A nanobody against the small subunit of p-cumate dioxygenase

The starting design was a nanobody that sat across a patch of strands and a neighbouring loop on the small subunit of p-cumate dioxygenase from Pseudomonadota. All structures and binding effects here were computed, and none has been checked by experiment.

The target sequence: MTISTEKTQSWVSQDIEQFLYREAALLDDWKLDEWLALFTDDCAYIIPSTDKPWGSPKDTLVFVDDNRIRLEGRVRRLKNKTAHREFPHSRTRHFVSNVLLAAETPTGDAKVQANFQVYRFKEGSTEPFIGTYRYVLTRLDGEIRIRRKYAILDLENLRGQGAVSIIL

The starting nanobody: QVQLVESGGALVQPGGSLRLSCAASGFNVKKNIMRWYRQAPGKEREWVAGMIVIFDDPSYEDSVKGRFTISRDDARNTVYLQMNSLKPEDTAVYYCNVYKGTQYWGQGTQVTVSS

This is the structural model for those sequences.
């Protein structure tokens, strides 16, 4: 007897869009525990370096390369900065657009791409982050979850250079 | 243990073609970003091509666009660099690369383009 019961995992573009908009809202509200709950146990969150698209060995930086454990650590660190009130969270705005269901994996996960603009506002400065998202999305218990998130920055020269300290 | 082994380098005439291979072990290339670099004598190692493998999303350094193609064979856990219309300026040792907490490099394979 062969049972494959994955029929409830069909992908509707509007559901994907609403999910990405919900993720953006969670990040802008700094609801990081709720944001982290969107990820699977086997997840990855990756921001490749951009000095040239992939850098020289001397300049090869990966801004973020987190598995689940490291992502949990990142969230804890971002939450602990409020213990003193000397490091309030930057105000951010995540704009997500051009959301495309590009393909499905053999296991039925959605490969999704989108454009992003994320602005970080702190003490009179505005720092833009512009690029493309790539997601692998799955369903667990009927809910959309993130298996992989890539934030690929398009800028050759990052102004305000250094580590990417916010979540994109 | 992460390992990368490059092969396919050779001496070729200008205008010729080569296909380099990067056989990977200790990780799944499909779940990673794979890159090719090269280093000419007396120069810094420079990026040539890269791919977000699961998305089949390649990118190239400007001087090789249209001549070089990065590809993969998931069953063999291998990434390729097809190099066409080779020029003397492409002479270098070519390295495969992955970042997994730190940089991992293969031993390199020599490509020489000369008459």
């Amino acid at each position: 007897m062969t049972i494959s019961t994955e029929k409830t995992q069909s992908w509707v573009s509007q559901d994907i869009e609403q999910f990405l908009y919900r993720e953006a809202a969670l990040l802008d509200d700094w609801k990081l525990d709720e944001w982290l709950a969107l990820f699977t146990d086997d997840c990855a969150y990756i921001i490749p370096s951009t000095d040239k698209p992939w850098g020289s060995p001397k300049d090869t930086l990966v801004f973020v390369d987190d598995n689940r454990i490291r992502l949990e650590g990142r969230v804890r660190r971002l939450k602990n900065k409020t213990a003193h009130r000397e490091f309030p969270h930057s105000r951010t705005r995540h704009f997500v657009s051009n959301v495309l269901l590009a393909a499905e994996t053999p296991t039925g996960d959605a490969k999704v791409q989108a454009n992003f603009q994320v602005y970080r506002f702190k003490e009179g400065s505005t720092e833009p982050f512009i690029g493309t998202y790539r997601y692998v999305l799955t369903r667990l218990d009927g809910e959309i979850r993130i298996r992989r998130k890539y934030a690929i920055l398009d800028l050759e020269n990052l102004r305000g250079q250094g580590a990417v300290s916010i979540i994109l | 243990q992460v390992q990368l082994v490059e092969s396919g380098g050779a001496l070729v005439q200008p205008g010729g073609s080569l296909r380099l291979s990067c056989a990977a072990s200790g990780f799944n290339v499909k779940k990673n970003i794979m890159r090719w670099y090269r280093q000419a004598p007396g120069k810094e190692r420079e990026w040539v091509a890269g791919m977000i493998v699961i998305f089949d999303d390649p990118s190239y350094e400007d001087s090789v666009k249209g001549r070089f193609t990065i590809s993969r064979d998931d069953a063999r856990n291998t990434v390729y660099l097809q190099m066409n219309s080779l020029k003397p300026e492409d002479t270098a040792v070519y390295y495969c690369n992955v970042y997994k907490g730190t940089q991992y490099w293969g031993q390199g394979t020599q490509v020489t383009v000369s008459s």

Residues are numbered sequentially along each chain, without an antibody numbering scheme. On the strands, the nanobody's CDR2 placed I52 against target Y150 and I152, and F55 among target K111, R134, Y135, V136 and Y150. The backbone of its I54 hydrogen-bonded to target K111, and its D57 paired with target R134. In CDR1, I33 touched target P48, W54 and Y150, while K31 lay near target R148. CDR3 and several framework residues met the target between W54 and D65. Each mutant was made from, and compared with, the best design so far, which we will call the template.

The first mutant carried K31E in CDR1, and its predicted affinity was higher. The lysine had put a positive charge beside target R148, whereas the glutamate formed a salt bridge with it. Trading repulsion for attraction probably explains the gain, which came even though framework R45 and W105 lost touch with target P57. This mutant became the template.

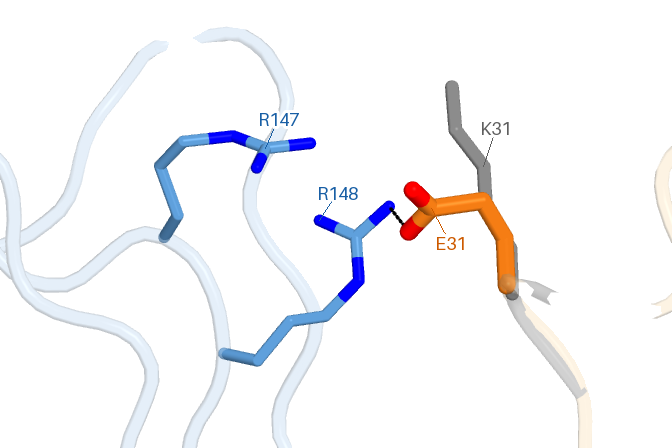
K31E beside target R147 and R148, with the old side chain in gray, the new one in orange and target residues in blue. The close-ups each come from a single predicted structure, whose polar contacts are dashed; the text goes by what most predictions agree on, which may be fewer bonds.

Next came P58A in CDR2 with Q103F in CDR3, a pair predicted to be tolerated, with little change either way. Neither residue at 58 made lasting contact with the target. Q103 had rested on target L61, while the phenylalanine only grazed target P57, and framework Y37 picked up target W54. The larger ring apparently found nothing to fill, and the template stayed as it was.

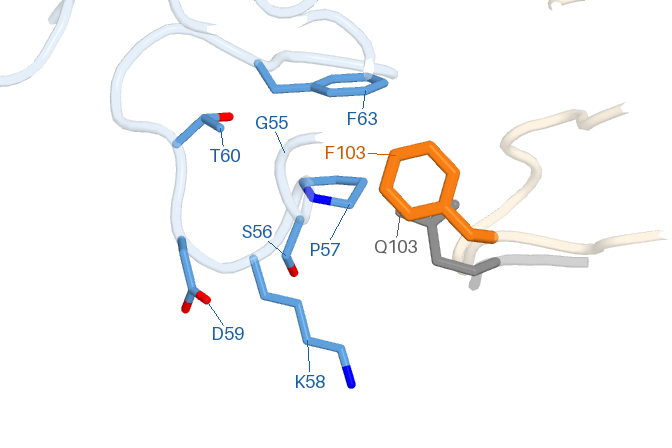
Q103F with the target loop from G55 to T60, and F63.

With F55D, Y99I, G101K and Q103I together, predicted affinity decreased sharply, and the model could no longer place the nanobody reliably. In the template, F55 lay on the strands, Y99 and Q103 met target V62 and L61, and G101 skimmed target D65. Putting a small charged group where a ring had lain against V136 and Y150 is a plausible cause, but four simultaneous substitutions cannot be separated.

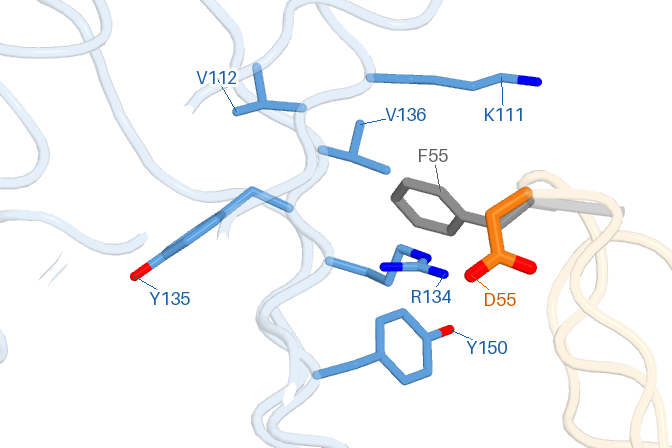
F55D laid onto the template's pose, with target K111, R134, Y135, V136 and Y150.

P58A was then paired with Q103H, and predicted affinity was essentially unchanged. Position 58 again stayed clear of the target, the histidine gave up the glutamine's contact with target L61, and the nanobody shifted. That contact seemed to matter little here. Neither substitution was kept.

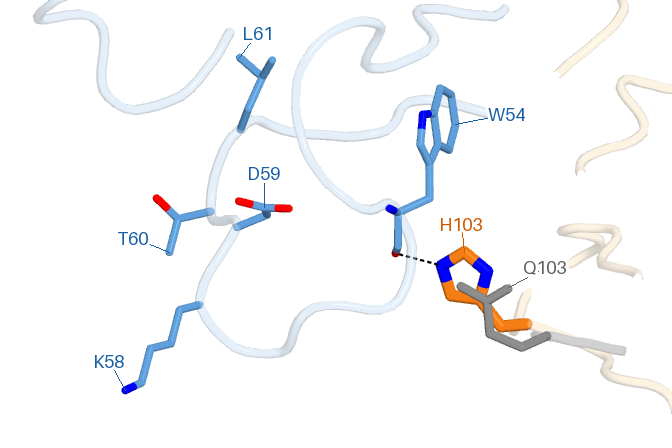
Q103H with target W54, K58, D59, T60 and L61.

R35L, alone in CDR1, was predicted to be tolerated. The arginine had both leaned on target L61 and hydrogen-bonded to its backbone, and the leucine kept only the nonpolar contact. A hydrophobic side chain could apparently do the job about as well, but with no gain the template retained R35.

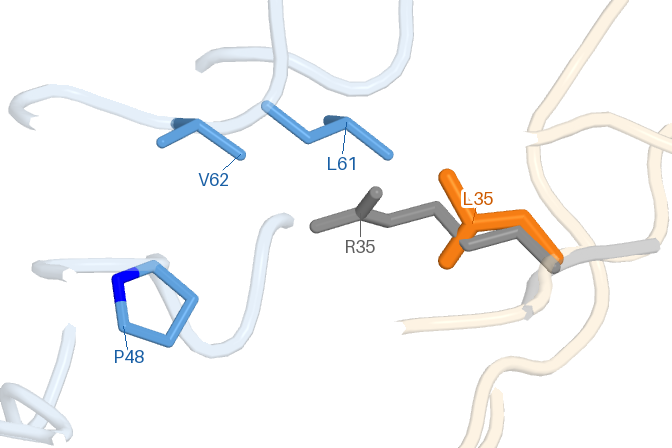
R35L with target P48, L61 and V62.

The combination of I33D, I54N, D57S and G101T was predicted to be severely damaging, and no dependable binding position emerged. I33 had covered target P48 and Y150, a poor setting for a carboxylate, and serine could not reproduce the salt bridge from D57 to target R134. I54 had bonded to target K111 through its backbone, and G101 had hardly engaged the target. Several losses may have added up.

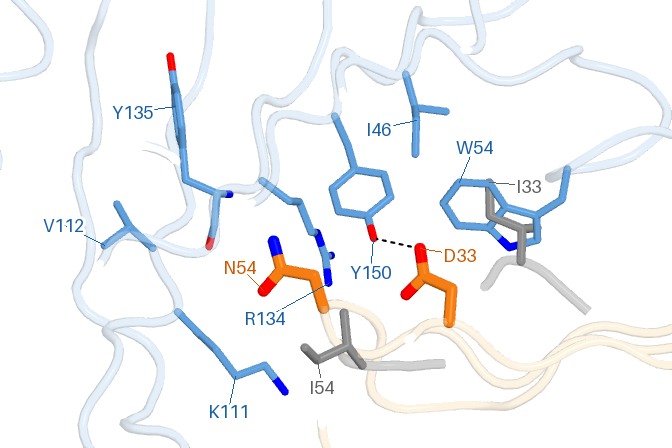
I54N and I33D with target I46, W54, K111, R134, Y135 and Y150.

For I52F with I54R, both in CDR2, predicted affinity was far lower, again without a trustworthy placement. I52 had fitted against target Y150 and I152, where a ring may have been too bulky. The arginine would have brought positive charge close to target K111. Either could have been responsible.

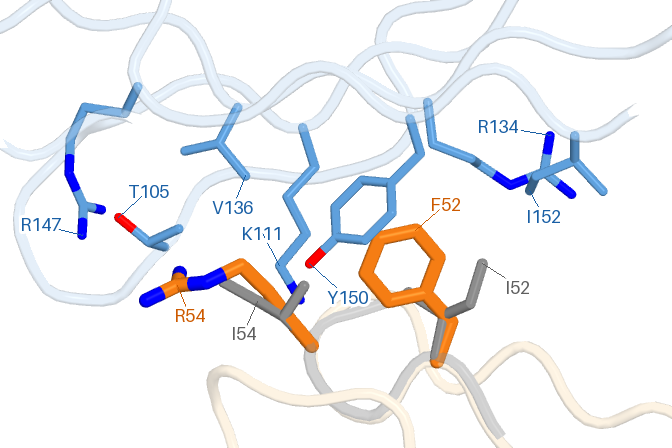
I54R and I52F laid onto the template's pose, with target K111, R134, V136, R147, Y150 and I152.

The next mutant combined E31S, I54V, F55K and Y99L. Predicted affinity fell steeply, and the complex had no well-defined arrangement. The serine removed the charge that paired with target R148, and the lysine replaced a ring with a positive group between target K111 and R134. Both look unfavorable, though the changes at 54, by target K111, and 99, by target V62, may have contributed.

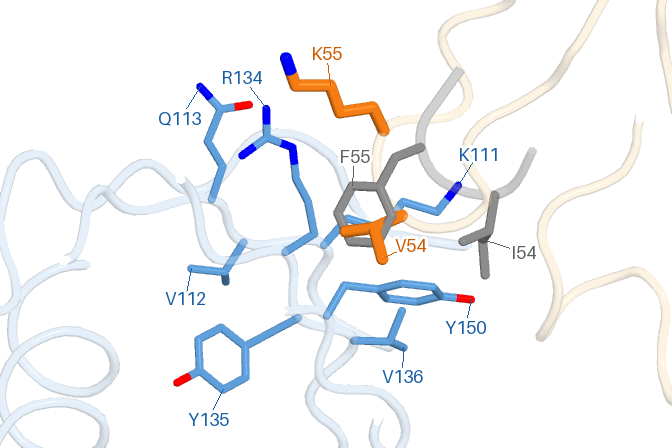
F55K and I54V with target K111, R134, Y135, V136 and Y150.

F55R on its own was predicted to be severely damaging. The phenylalanine had spanned target Y135, V136 and Y150 and lain against K111 and R134; with arginine, the model settled on no convincing complex. This single substitution was enough to undo the interface, presumably because a flexible cation suits neither the nonpolar floor of that site nor its positive rim.

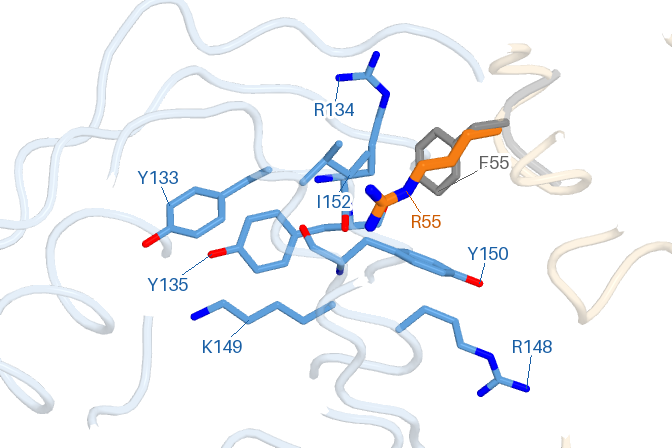
F55R laid onto the template's pose, with target R134, Y135, R148, Y150 and I152.

When D57L, S59K and Y99H were introduced together, predicted affinity increased. The leucine lay against target R134 in place of the aspartate's salt bridge, so that charge pair was dispensable in this setting. Position 59 had no steady partner before or after, and the histidine met target L61 where the tyrosine had met V62. The whole nanobody also moved, and the contacts do not single out a cause. All three substitutions entered the template.

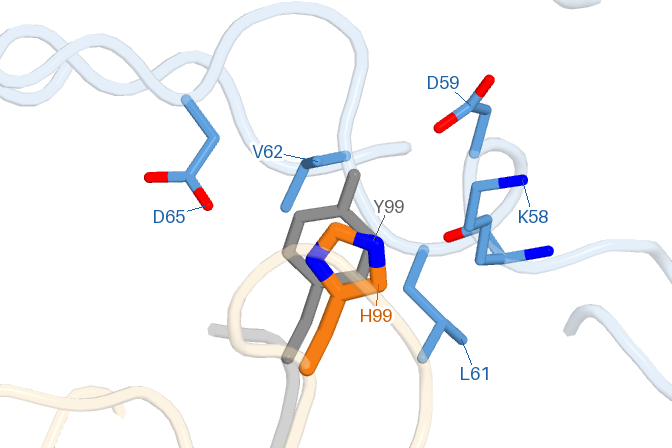
Y99H with target K58, D59, L61, V62 and D65.

With F55T, predicted affinity was much lower. The ring's broad contact with the strands, from target K111 across to Y150, gave way to a complex that could not be modelled with any assurance. Threonine carries no charge, which suggests that losing the large nonpolar surface was harmful in itself.

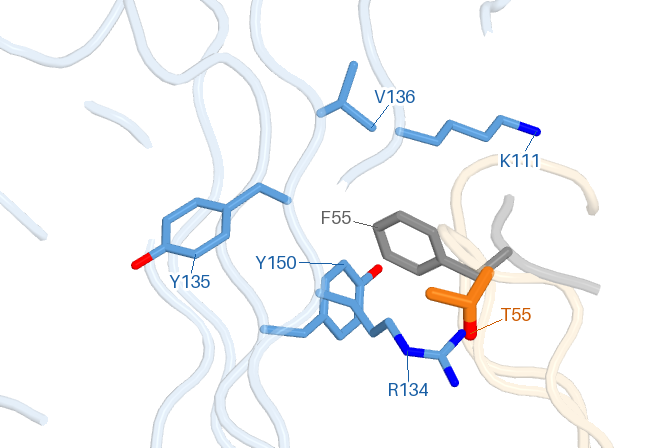
F55T laid onto the template's pose, with target K111, R134, Y135, V136 and Y150.

I54L together with P58A was predicted to be advantageous. The leucine kept the backbone hydrogen bond to target K111 and also reached target V136 and R148, while A58 just brushed target W54. Leucine branches farther from the backbone than isoleucine, which may have let it reach this surface. It is the likelier contributor, although the pair was not separated, and both were carried forward.

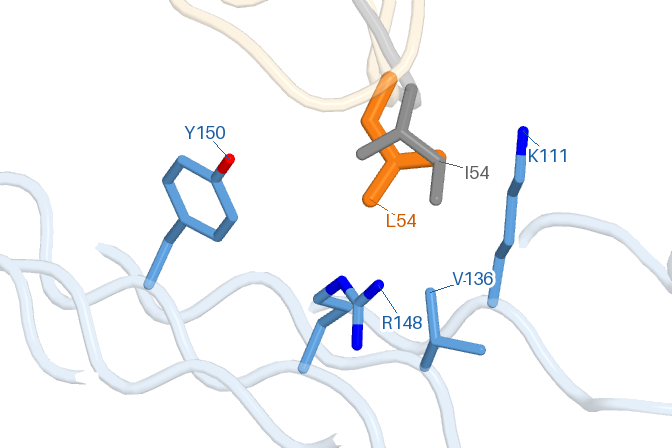
I54L with target K111, V136, R148 and Y150.

A mutant with I52Y, K59R and Q103H had far lower predicted affinity. The tyrosine kept target Y150 and I152 but exchanged W54 for P48. K59, which by now rested on target P53 and W54, became an arginine that scarcely reached I152. The histidine touched target P53, giving up the glutamine's contact with L61 and its hydrogen bond to the S56 backbone. Elsewhere, nanobody R35, W47 and L57 lost their holds on target W54, P53 and R134, respectively. A ring at 52 may have pushed the surfaces out of register, but it was never tried alone.

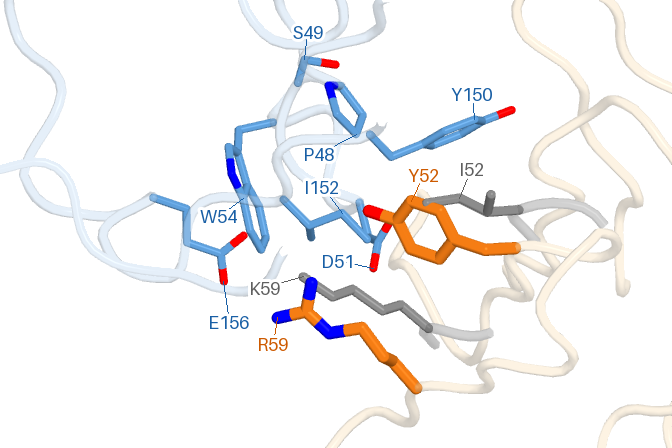
I52Y and K59R with target P48, S49, D51, W54, Y150 and I152.

K30E, R35L, H99Y and Q103I came next, and predicted affinity increased. L35 traded the arginine's hydrogen bond to the target W54 backbone for contact with L61. The restored Y99 covered both target L61 and V62, where histidine had reached only L61, and I103 stayed on L61 without the glutamine's bond to S56. Position 30 remained out of contact, and framework R72 came near the like charge of target K111. A hydrophobic cluster around L61 is a reasonable explanation, though no single substitution can claim the gain, and R35L alone had earlier been neutral. This became the template.

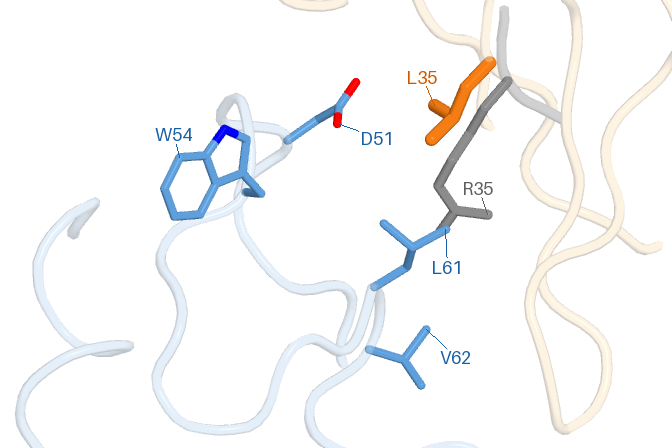
R35L with target D51, W54, L61 and V62.

L54V lowered predicted affinity. The backbone hydrogen bond to target K111 survived, but the shorter valine no longer reached V136 or R148, and a new contact between nanobody I33 and target Y150 did not compensate. This supported the idea that the leucine's reach mattered.

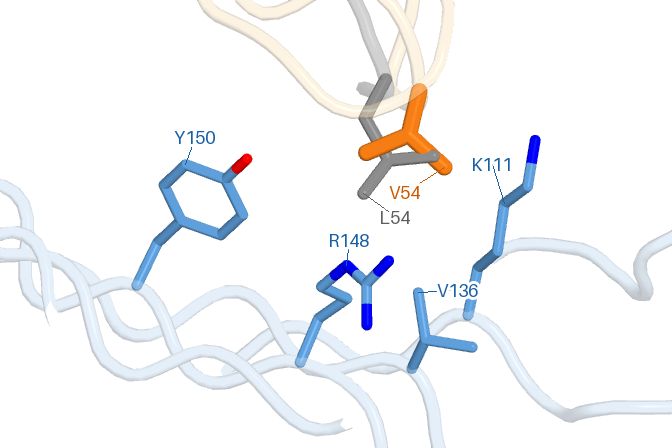
L54V with target K111, V136, R148 and Y150.

Y99M was predicted to be damaging. The methionine kept target L61 and V62 and added W54, while nanobody I33 gained target Y150, so the contacts do not explain the loss. Perhaps a rigid ring suited this loop better than a flexible chain.

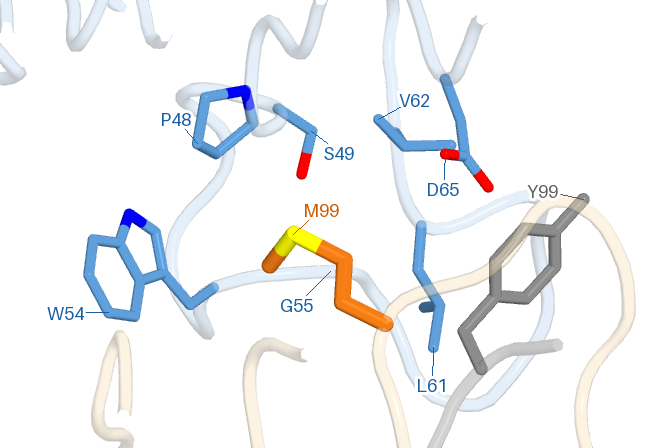
Y99M with target P48, W54, L61, V62 and D65.

With I33T, predicted affinity decreased. The isoleucine had rested on target P48, and the smaller, more polar threonine found no stable partner. That modest hydrophobic contact appeared to be worth having.

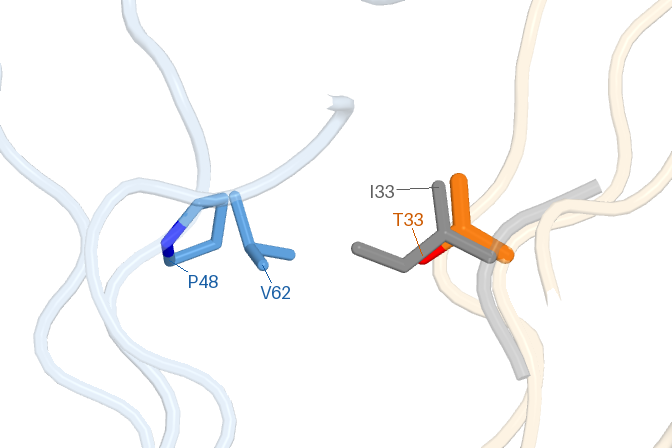
I33T with target P48 and V62.

F55L gave a much lower predicted affinity. The leucine kept target R134 and Y150 and picked up I152, but lost Y135 and V136, and the nanobody shifted. Its E31 left target R148 for R147, close to the like-charged D109, and its E30 paired with target K111. Nanobody I33 and I52 lost target P48 and I152, respectively. Hydrophobicity alone seemed insufficient at 55, where the ring's size and flat shape may have anchored the whole arrangement.

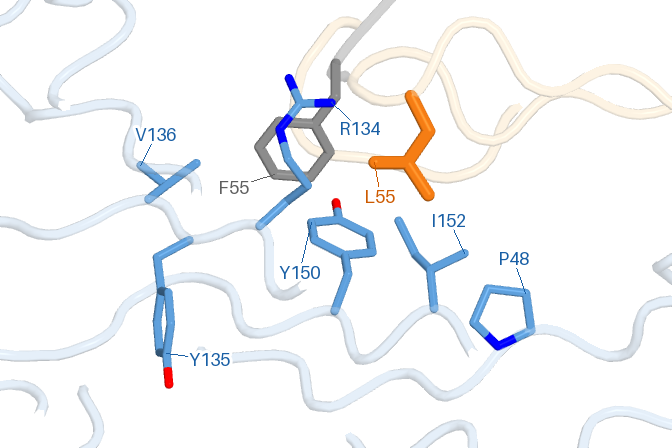
F55L with target P48, R134, Y135, V136, Y150 and I152.

The best design overall was therefore the template that emerged from K30E, R35L, H99Y and Q103I. It differed from the start by K30E, K31E, R35L, I54L, D57L, P58A, S59K and Q103I. Its predicted affinity was far higher than the starting design's, although the modelled interface was only moderately certain.

The final nanobody: QVQLVESGGALVQPGGSLRLSCAASGFNVEENIMLWYRQAPGKEREWVAGMIVLFDLAKYEDSVKGRFTISRDDARNTVYLQMNSLKPEDTAVYYCNVYKGTIYWGQGTQVTVSS

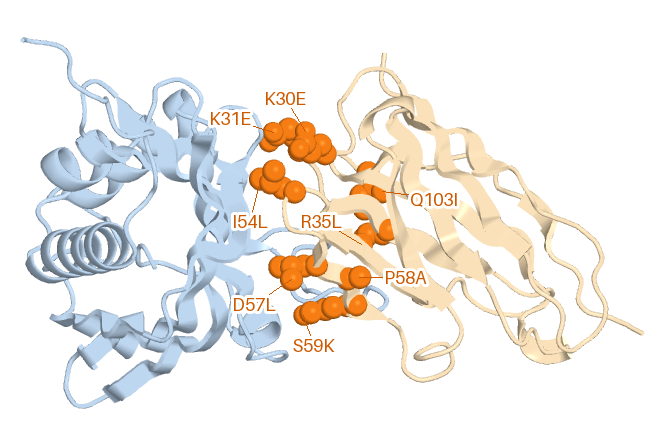
The final complex, with the target in pale blue, the nanobody in pale orange and side chains that differ from the start as orange spheres.

What, then, did this target want? Above all, the predictions favored phenylalanine at nanobody position 55, against target R134, Y135, V136 and Y150. Beside it they favored leucine at 54, long enough to reach target V136 and R148 while its backbone bonded to K111, and glutamate at 31 to pair with target R148. Isoleucine suited position 33 on target P48, and position 52 on target Y150 and I152. Around target L61 and V62 they favored tyrosine at 99, accompanied by aliphatic residues at 35 and 103, whose individual value was less clear.

The predictions argued against charged, polar or smaller aliphatic replacements for F55, against shortening the side chains at 33 and 54, and against methionine at 99. Rings at 52 also looked risky, though they appeared only alongside other substitutions. Overall, the models favored closely fitted nonpolar side chains across the strands and loop, and disfavored positive charge facing the target's K111, R134 and R148.